# Substitutions in a nanobody designed against a MoaD/ThiS family protein

The target is a MoaD/ThiS family protein from Thermoprotei.

Target sequence: MRVCIKFLGNLAELLGSEVCLELSRCSSIAEVMWSLIKEKNVPVVPEHLIFLSGGKSVSPEDSICRFNELYVIRTLQGG

Starting nanobody, numbered sequentially along the chain: QVQLVESGGGSVQAGGSLRLSCAASGSTSGIDTMGWYRQAPGKQRELVAAIAPNDILIYADFVKGRFTISRDNAKNTVYLQMNSLKPEDTAVYYCKAIRSRDPYDPLVIPYWGQGTQVTVSS

Folding the sequences together gives this model.
Amino acid sequence: MRVCIKFLGNLAELLGSEVCLELSRCSSIAEVMWSLIKEKNVPVVPEHLIFLSGGKSVSPEDSICRFNELYVIRTLQGG
Amino acid sequence: QVQLVESGGGSVQAGGSLRLSCAASGSTSGIDTMGWYRQAPGKQRELVAAIAPNDILIYADFVKGRFTISRDNAKNTVYLQMNSLKPEDTAVYYCKAIRSRDPYDPLVIPYWGQGTQVTVSS
Repeated sequence: MRVCIKFLGNLAELLGSEVCLELSRCSSIAEVMWSLIKEKNVPVVPEHLIFLSGGKSVSPEDSICRFNELYVIRTLQGG
Repeated sequence: QVQLVESGGGSVQAGGSLRLSCAASGSTSGIDTMGWYRQAPGKQRELVAAIAPNDILIYADFVKGRFTISRDNAKNTVYLQMNSLKPEDTAVYYCKAIRSRDPYDPLVIPYWGQGTQVTVSS
């Protein structure tokens, strides 16, 4: 399964503006994000991120394959 | 505390295949991710493939189905089968292992192998 994730704001500087991956199975958004955070060694956690698809907030526990496109923004102070 | 020993690199013609191996030894408890990175001259080190927790396999987009990562847990060894090699795949390939103190802590302890050269001639 091929998934592409678009990072906005300063996340684009830390993780790249878009990351496309081939996954062996449809993992949760949170699981994929943890892998990227650890791979890039970036000082963020998924709890400080908001995930958007189709202009709506989506749960990090959802399967990442449910979404044709996924945007990620960083909130300040866990918001 | 963790030693990673890579093998299987070398020179091949375009379209050829190589199989890389990385054996982990030492204090291997707590390692939750193993994978392969590569670095070509003048470029940044980049992910090629990884085995994340729960056997999630992750490949960089440029792999396009040409490489397969696998693991032999009994031998603490990870493999990268590389097929349909292109000159653009020429790089030093590094094995990486990540030890996490907590699966929800972004701070990790990375271990790297010394790297093995892969050269693909046109």

All structures and binding effects described here are predicted by computation, and none is measured in the laboratory.

## p.Tyr104Ile

The CDR3 substitution p.Tyr104Ile is predicted to weaken binding relative to the starting design, which remains the current lead. The binder's Tyr104 has no stable contact with the target, yet with isoleucine the complex cannot be modelled reliably. Contacts alone do not explain this loss.

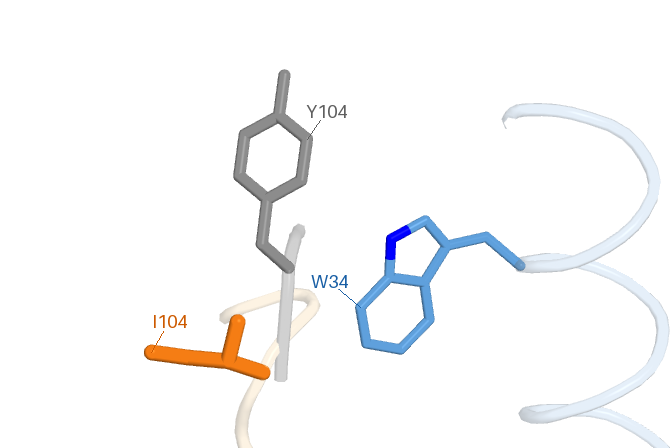
The p.Tyr104Ile site with target Trp34, showing the old side chain in gray, the new one in orange and the target in blue. The close-ups each come from a single predicted structure, whose polar contacts are dashed; the text follows the consensus of the predictions, so the two can differ.

## p.Ile56Lys

In CDR2, p.Ile56Lys is predicted to weaken binding. Ile56 rests against target Glu31, whereas the lysine design has no dependable placement. Although lysine could in principle pair with glutamate, this site may need compact hydrophobic bulk more than an opposite charge.

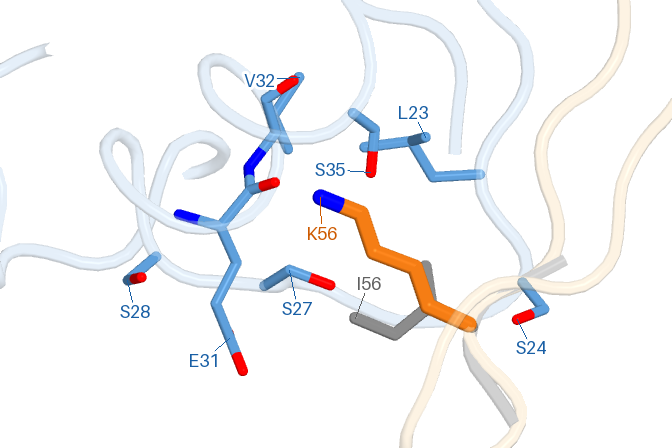
The p.Ile56Lys variant laid onto the earlier pose, with target Leu23, Ser24, Glu31, Val32 and Ser35.

## p.Ile58Asn

The CDR2 substitution p.Ile58Asn is predicted to strengthen binding greatly, and this design becomes the current lead. Asparagine keeps isoleucine's contact with target Leu21 and also lies against target Glu39, forming a hydrogen bond that a hydrocarbon side chain cannot.

The surrounding interface shifts too. Binder Ile56 trades target Glu31 for Leu21, binder Ala50 replaces framework Tyr37 against Glu39, and binder Asp32 packs against target Lys38 as binder Ser100 loses its hydrogen bond to that lysine. The gain may reflect this rearrangement as well as the new bond.

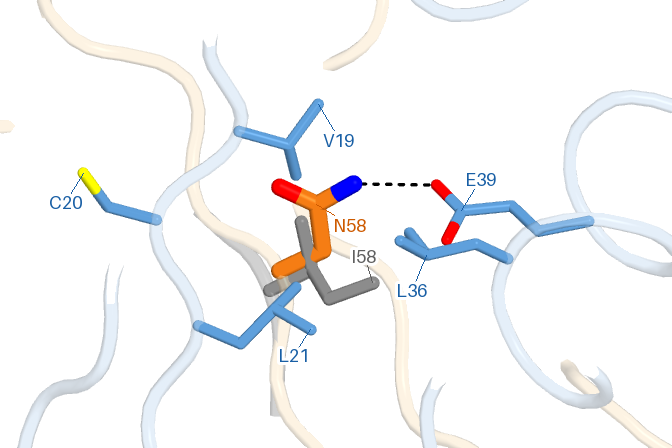
The p.Ile58Asn site with target Leu21, Leu36 and Glu39, the old binder laid onto the new pose.

## p.Tyr59Asn

Next along CDR2, p.Tyr59Asn is predicted to weaken binding severely. Tyr59 lies against Glu22 in a target strand, and with asparagine no trustworthy arrangement emerges. The small amide probably cannot replace the ring's broad packing surface.

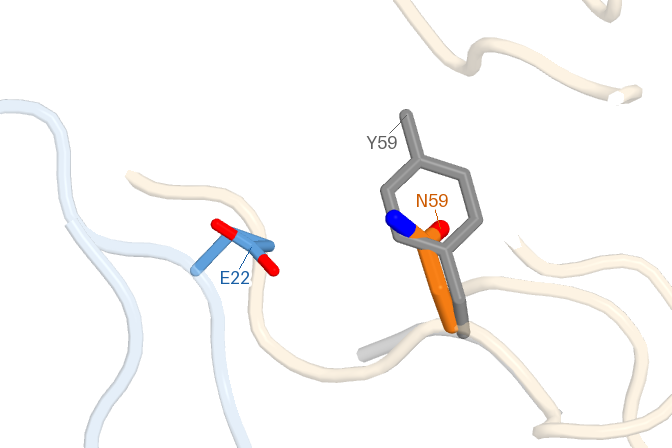
The p.Tyr59Asn variant laid onto the earlier pose, with target Glu22.

## p.Tyr104Trp

The p.Tyr104Trp design is predicted to weaken binding. In the current lead, binder Tyr104 now meets target Trp34. Tryptophan keeps that contact and also reaches target Glu31, so the contacts do not account for the decline. Tyrosine fares better than either replacement tried here.

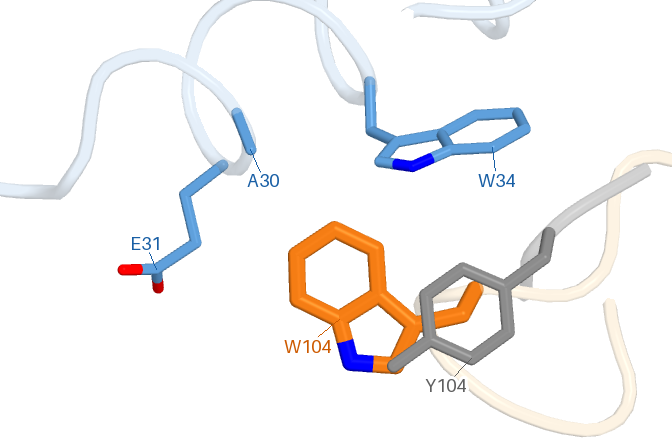
The p.Tyr104Trp site with target Ala30, Glu31 and Trp34.

## p.Ala50Gln/p.Ile56Leu

Together in CDR2, p.Ala50Gln/p.Ile56Leu are predicted to weaken binding sharply. Ala50 sits against target Glu39, and Ile56 against the hydrophobic target residues Leu21, Leu23 and Val32. The double variant cannot be positioned with confidence. Glutamine may crowd its site, or leucine's different branching may fit poorly, but the effects cannot be separated.

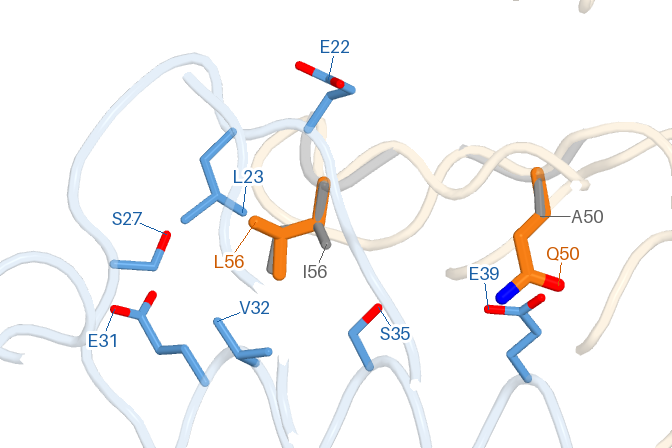
The p.Ala50Gln/p.Ile56Leu variant laid onto the earlier pose, with target Leu23, Glu31, Val32, Ser35 and Glu39.

## p.Asp32Asn

In CDR1, p.Asp32Asn is predicted to weaken binding greatly. Asp32 packs against target Lys38 and forms a salt bridge with it, while the asparagine design yields no reliable complex. Because the two side chains are nearly identical in size, the lost negative charge is the likely cause.

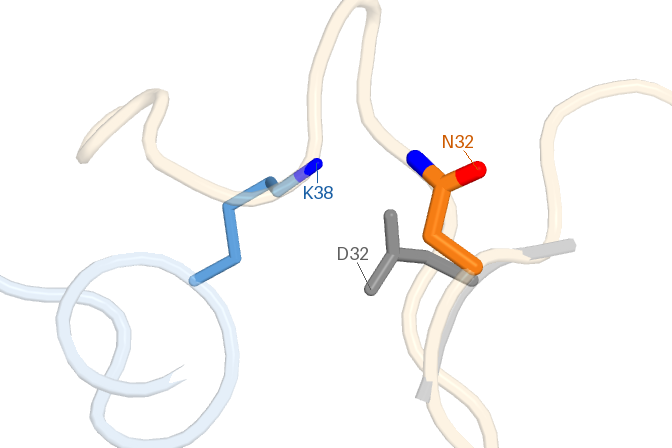
The p.Asp32Asn variant laid onto the earlier pose, with target Lys38.

## p.Asp55Glu

The CDR2 substitution p.Asp55Glu is predicted to leave binding essentially unchanged and is not carried forward. Both acids only graze target Glu22, Leu23 and Ser24, although neighbouring binder Asn54 loses a hydrogen bond to target Glu31. This peripheral position appears to tolerate a longer side chain of the same charge.

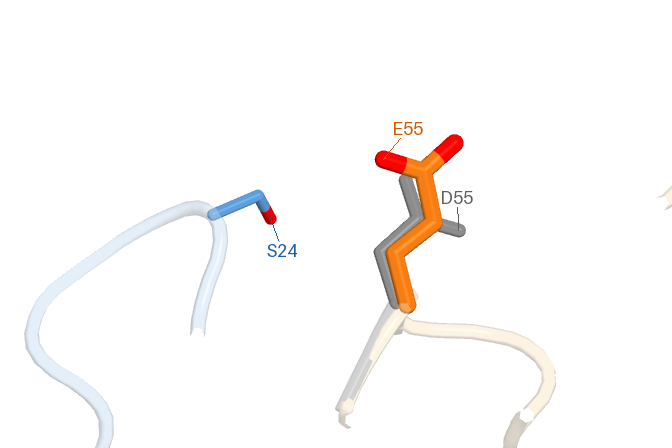
The p.Asp55Glu site with target Ser24.

## p.Ser100Thr

Within CDR3, p.Ser100Thr is predicted to weaken binding. Ser100 only brushes target Lys38 in the current lead, and threonine makes no consistent contact. The hydroxyl is conserved, so the added methyl group may disturb the local fit or the loop's shape.

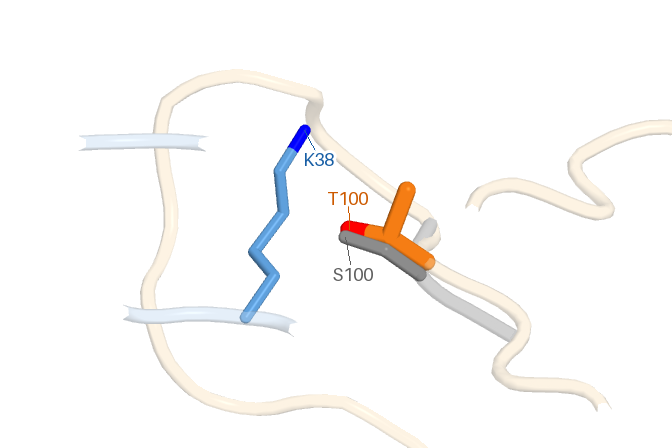
The p.Ser100Thr site with target Lys38.

## p.Asp105Asn

Also in CDR3, p.Asp105Asn is predicted to weaken binding substantially. Asp105 makes only marginal contact with target Trp34 and Lys38, yet the asparagine design has no well-defined binding mode. Such slight contacts do not explain the result, though the charge may attract Lys38 at a distance or help organise the loop.

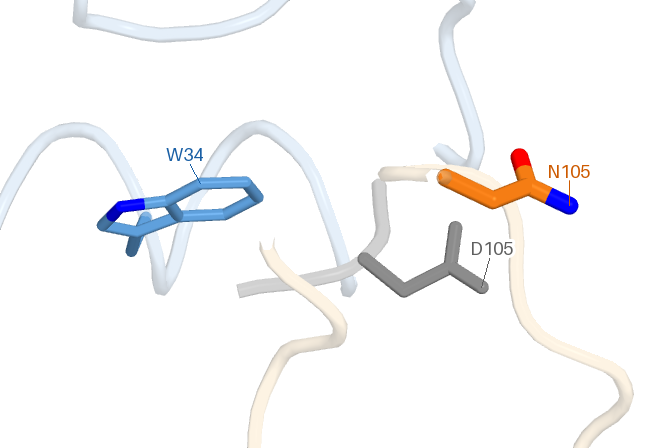
The p.Asp105Asn site with target Trp34.

## p.Thr33Asn

The CDR1 substitution p.Thr33Asn is predicted to strengthen binding and joins Asn58 in the current lead. Threonine scarcely reaches Ser35 and Glu39 in the target helix, whereas asparagine hydrogen-bonds to the Ser35 backbone and to Glu39. Target Glu39 also gains a hydrogen bond from binder Tyr37 and a salt bridge with binder Lys96.

This polar network apparently outweighs the losses: binder Asp32 and Ala50 no longer pack against target Lys38 and Glu39, respectively, and binder Asn54 gives up its hydrogen bond to target Glu31.

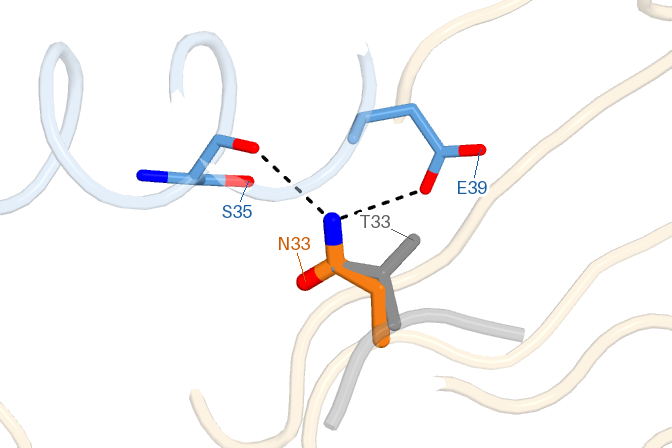
The p.Thr33Asn site with target Ser35 and Glu39.

## p.Ser100Leu

The p.Ser100Leu design is predicted to weaken binding markedly. In the current lead, binder Ser100 again hydrogen-bonds to target Lys38, while leucine can only pack against it. Further along CDR3, Pro106 loses contact with target Val44, and Val108 loses a backbone hydrogen bond to target Asn41. As with threonine, added bulk may unsettle the loop.

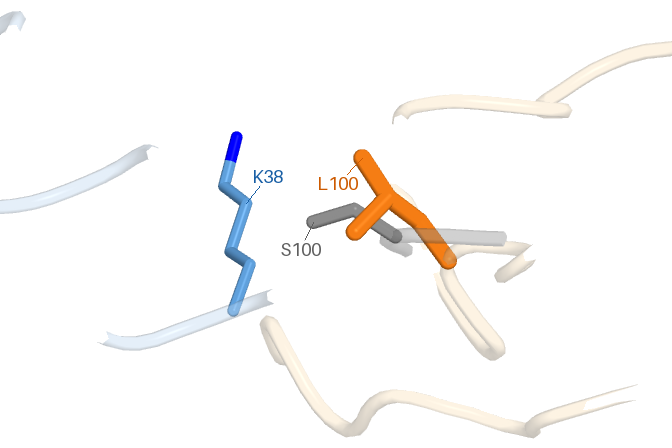
The p.Ser100Leu site with target Lys38.

## p.Asn33His

Back in CDR1, p.Asn33His is predicted to weaken binding. Histidine preserves the hydrogen bond to the backbone of target Ser35 and packs against Ser35 and Lys38, but loses the bond to Glu39. Binder Ile98 shifts from target Lys38 to Glu39, and the CDR3 contacts with target Val44 and Asn41 noted above are lost, although binder Asn54 gains a backbone hydrogen bond with target Ser24. Asparagine's amide seems better shaped to bridge Ser35 and Glu39.

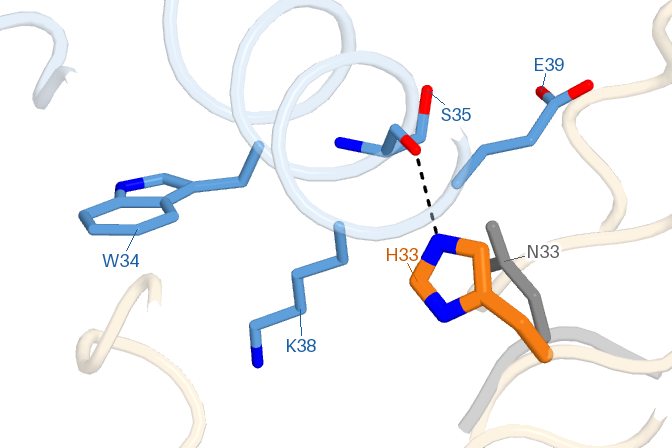
The p.Asn33His site with target Trp34, Ser35, Lys38 and Glu39.

## p.Asn54Tyr/p.Pro106Trp

The pair p.Asn54Tyr/p.Pro106Trp is predicted to strengthen binding, and both substitutions enter the current lead. In CDR2, Asn54 only skims target Ser24, Arg25 and Glu31, whereas tyrosine packs against Arg25 and Glu31. In CDR3, Pro106 contacts target Trp34, Pro43, Val44 and Val45, while tryptophan covers the loop residues Asn41, Val42 and Pro43. Binder Ala52 also settles against target Ser35. Both rings plausibly supply useful packing surface, but neither is tested alone, so the credit belongs to the pair.

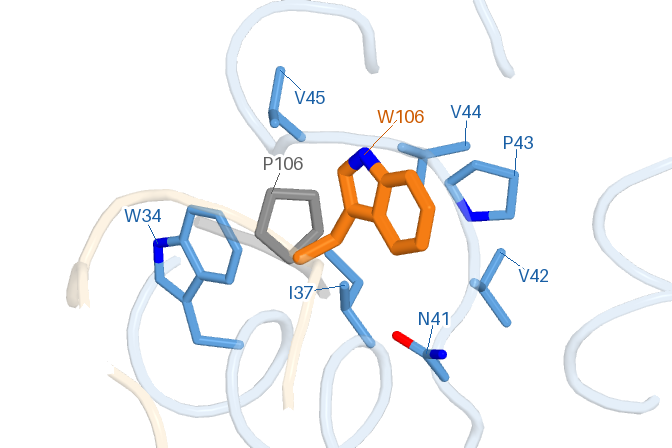
The p.Pro106Trp site with target Trp34, Asn41, Val42, Pro43, Val44 and Val45.

## p.Asn33Arg/p.Tyr59Trp

Combining p.Asn33Arg/p.Tyr59Trp is predicted to weaken binding severely. The pair replaces binder Asn33, which bonds to target Ser35 and Glu39, and binder Tyr59, which rests on target Glu22. The resulting complex is too uncertain for its contacts to be read. Either larger side chain might disrupt a close fit, and the loss cannot be assigned to one.

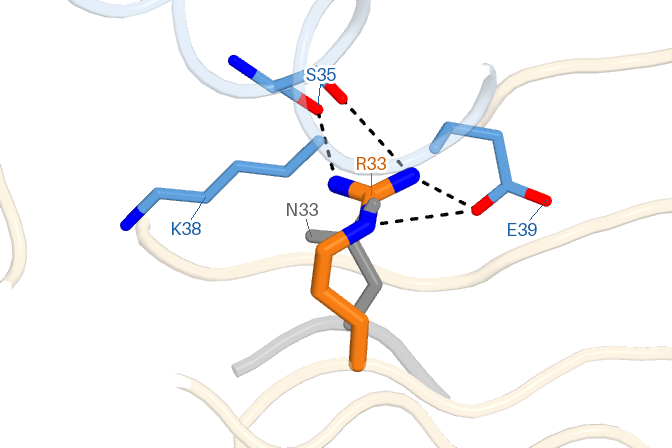
The p.Asn33Arg site with target Ser35, Lys38 and Glu39.

## p.Ser100Arg

The CDR3 substitution p.Ser100Arg is predicted to weaken binding greatly. Arginine forfeits serine's hydrogen bond to target Lys38 and finds no lasting partner. Binder Pro103 loses its backbone hydrogen bond to Lys38, binder Trp106 moves from target Asn41 towards Trp34 and Val45, and binder Ile56 leaves target Glu31. Charge repulsion from Lys38 may contribute, but greater size is the feature shared with threonine and leucine.

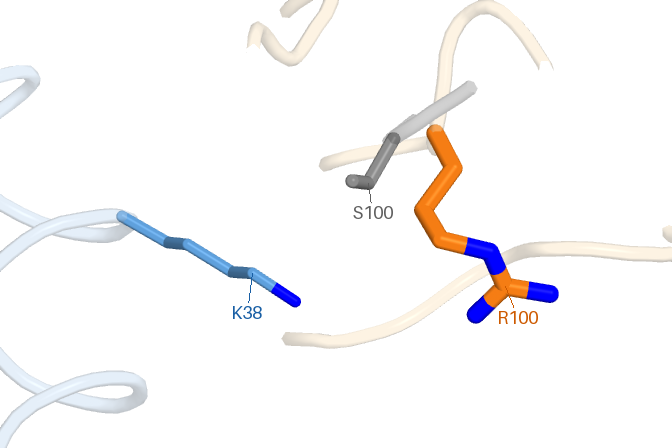
The p.Ser100Arg site with target Lys38.

## p.Val108Trp

In the same loop, p.Val108Trp is predicted to weaken binding sharply. Valine packs against target Lys38 and Asn41, while tryptophan contacts Lys38 and Trp34. Binder Trp106 loses target Asn41 and Val42 while gaining Val45, and binder Pro103 loses its backbone bond to Lys38. The large ring appears to push CDR3 out of its favoured position.

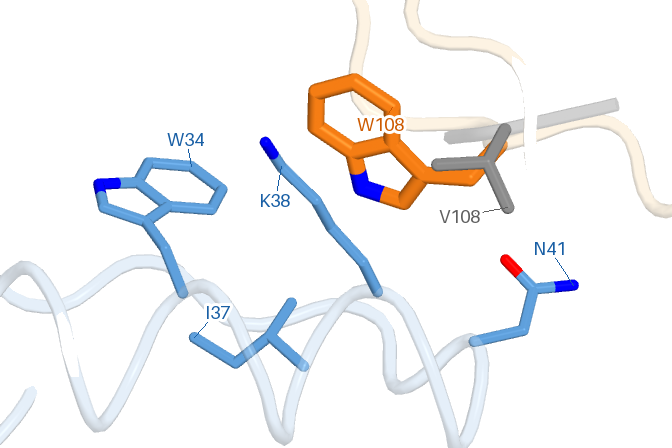
The p.Val108Trp site with target Trp34, Ile37, Lys38 and Asn41.

## The final design

The best design carries p.Thr33Asn/p.Asn54Tyr/p.Ile58Asn/p.Pro106Trp. It is predicted to bind far more strongly than the starting nanobody, and its interface is modelled with confidence.

Final sequence: QVQLVESGGGSVQAGGSLRLSCAASGSTSGIDNMGWYRQAPGKQRELVAAIAPYDILNYADFVKGRFTISRDNAKNTVYLQMNSLKPEDTAVYYCKAIRSRDPYDWLVIPYWGQGTQVTVSS

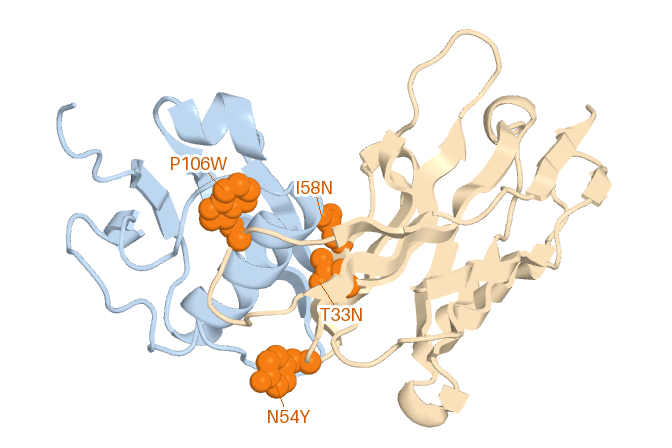
The final complex, with the target in pale blue, the binder in pale orange and the side chains that differ from the start as orange spheres.

## What the target wants from a binder

The predictions favour polar partners for two adjacent residues of the target helix. Target Lys38 takes a negative charge from binder Asp32, a small hydroxyl from Ser100 and a backbone hydrogen bond from Pro103. Target Glu39 is held by binder Asn33, Tyr37 and Lys96, with Ile98 packed alongside. The amide of Asn33 also reaches the backbone of target Ser35.

Packing surrounds this centre. Binder Ile56 supplies a branched hydrophobic side chain against target Leu21, Leu23 and Val32. Binder Leu57 pairs its backbone with target Glu22, and Tyr59 rests on the same residue. Asparagine is favoured over isoleucine at binder position 58, although the final model retains only its contact with target Leu21. The rings of binder Tyr54 and Trp106, favoured as a pair, cover target Arg25 and Glu31 and the Asn41–Pro43 loop, respectively, while compact binder Val108 fits against target Lys38 and Asn41.

The predictions argue against neutralising binder Asp32 or Asp105, enlarging Ser100, placing lysine at position 56, introducing histidine at 33 or tryptophan at 108, and replacing Tyr59 with asparagine or Tyr104 with isoleucine or tryptophan. Side chains that complete the polar network are favoured, whereas added bulk near target Lys38 is repeatedly predicted to weaken binding.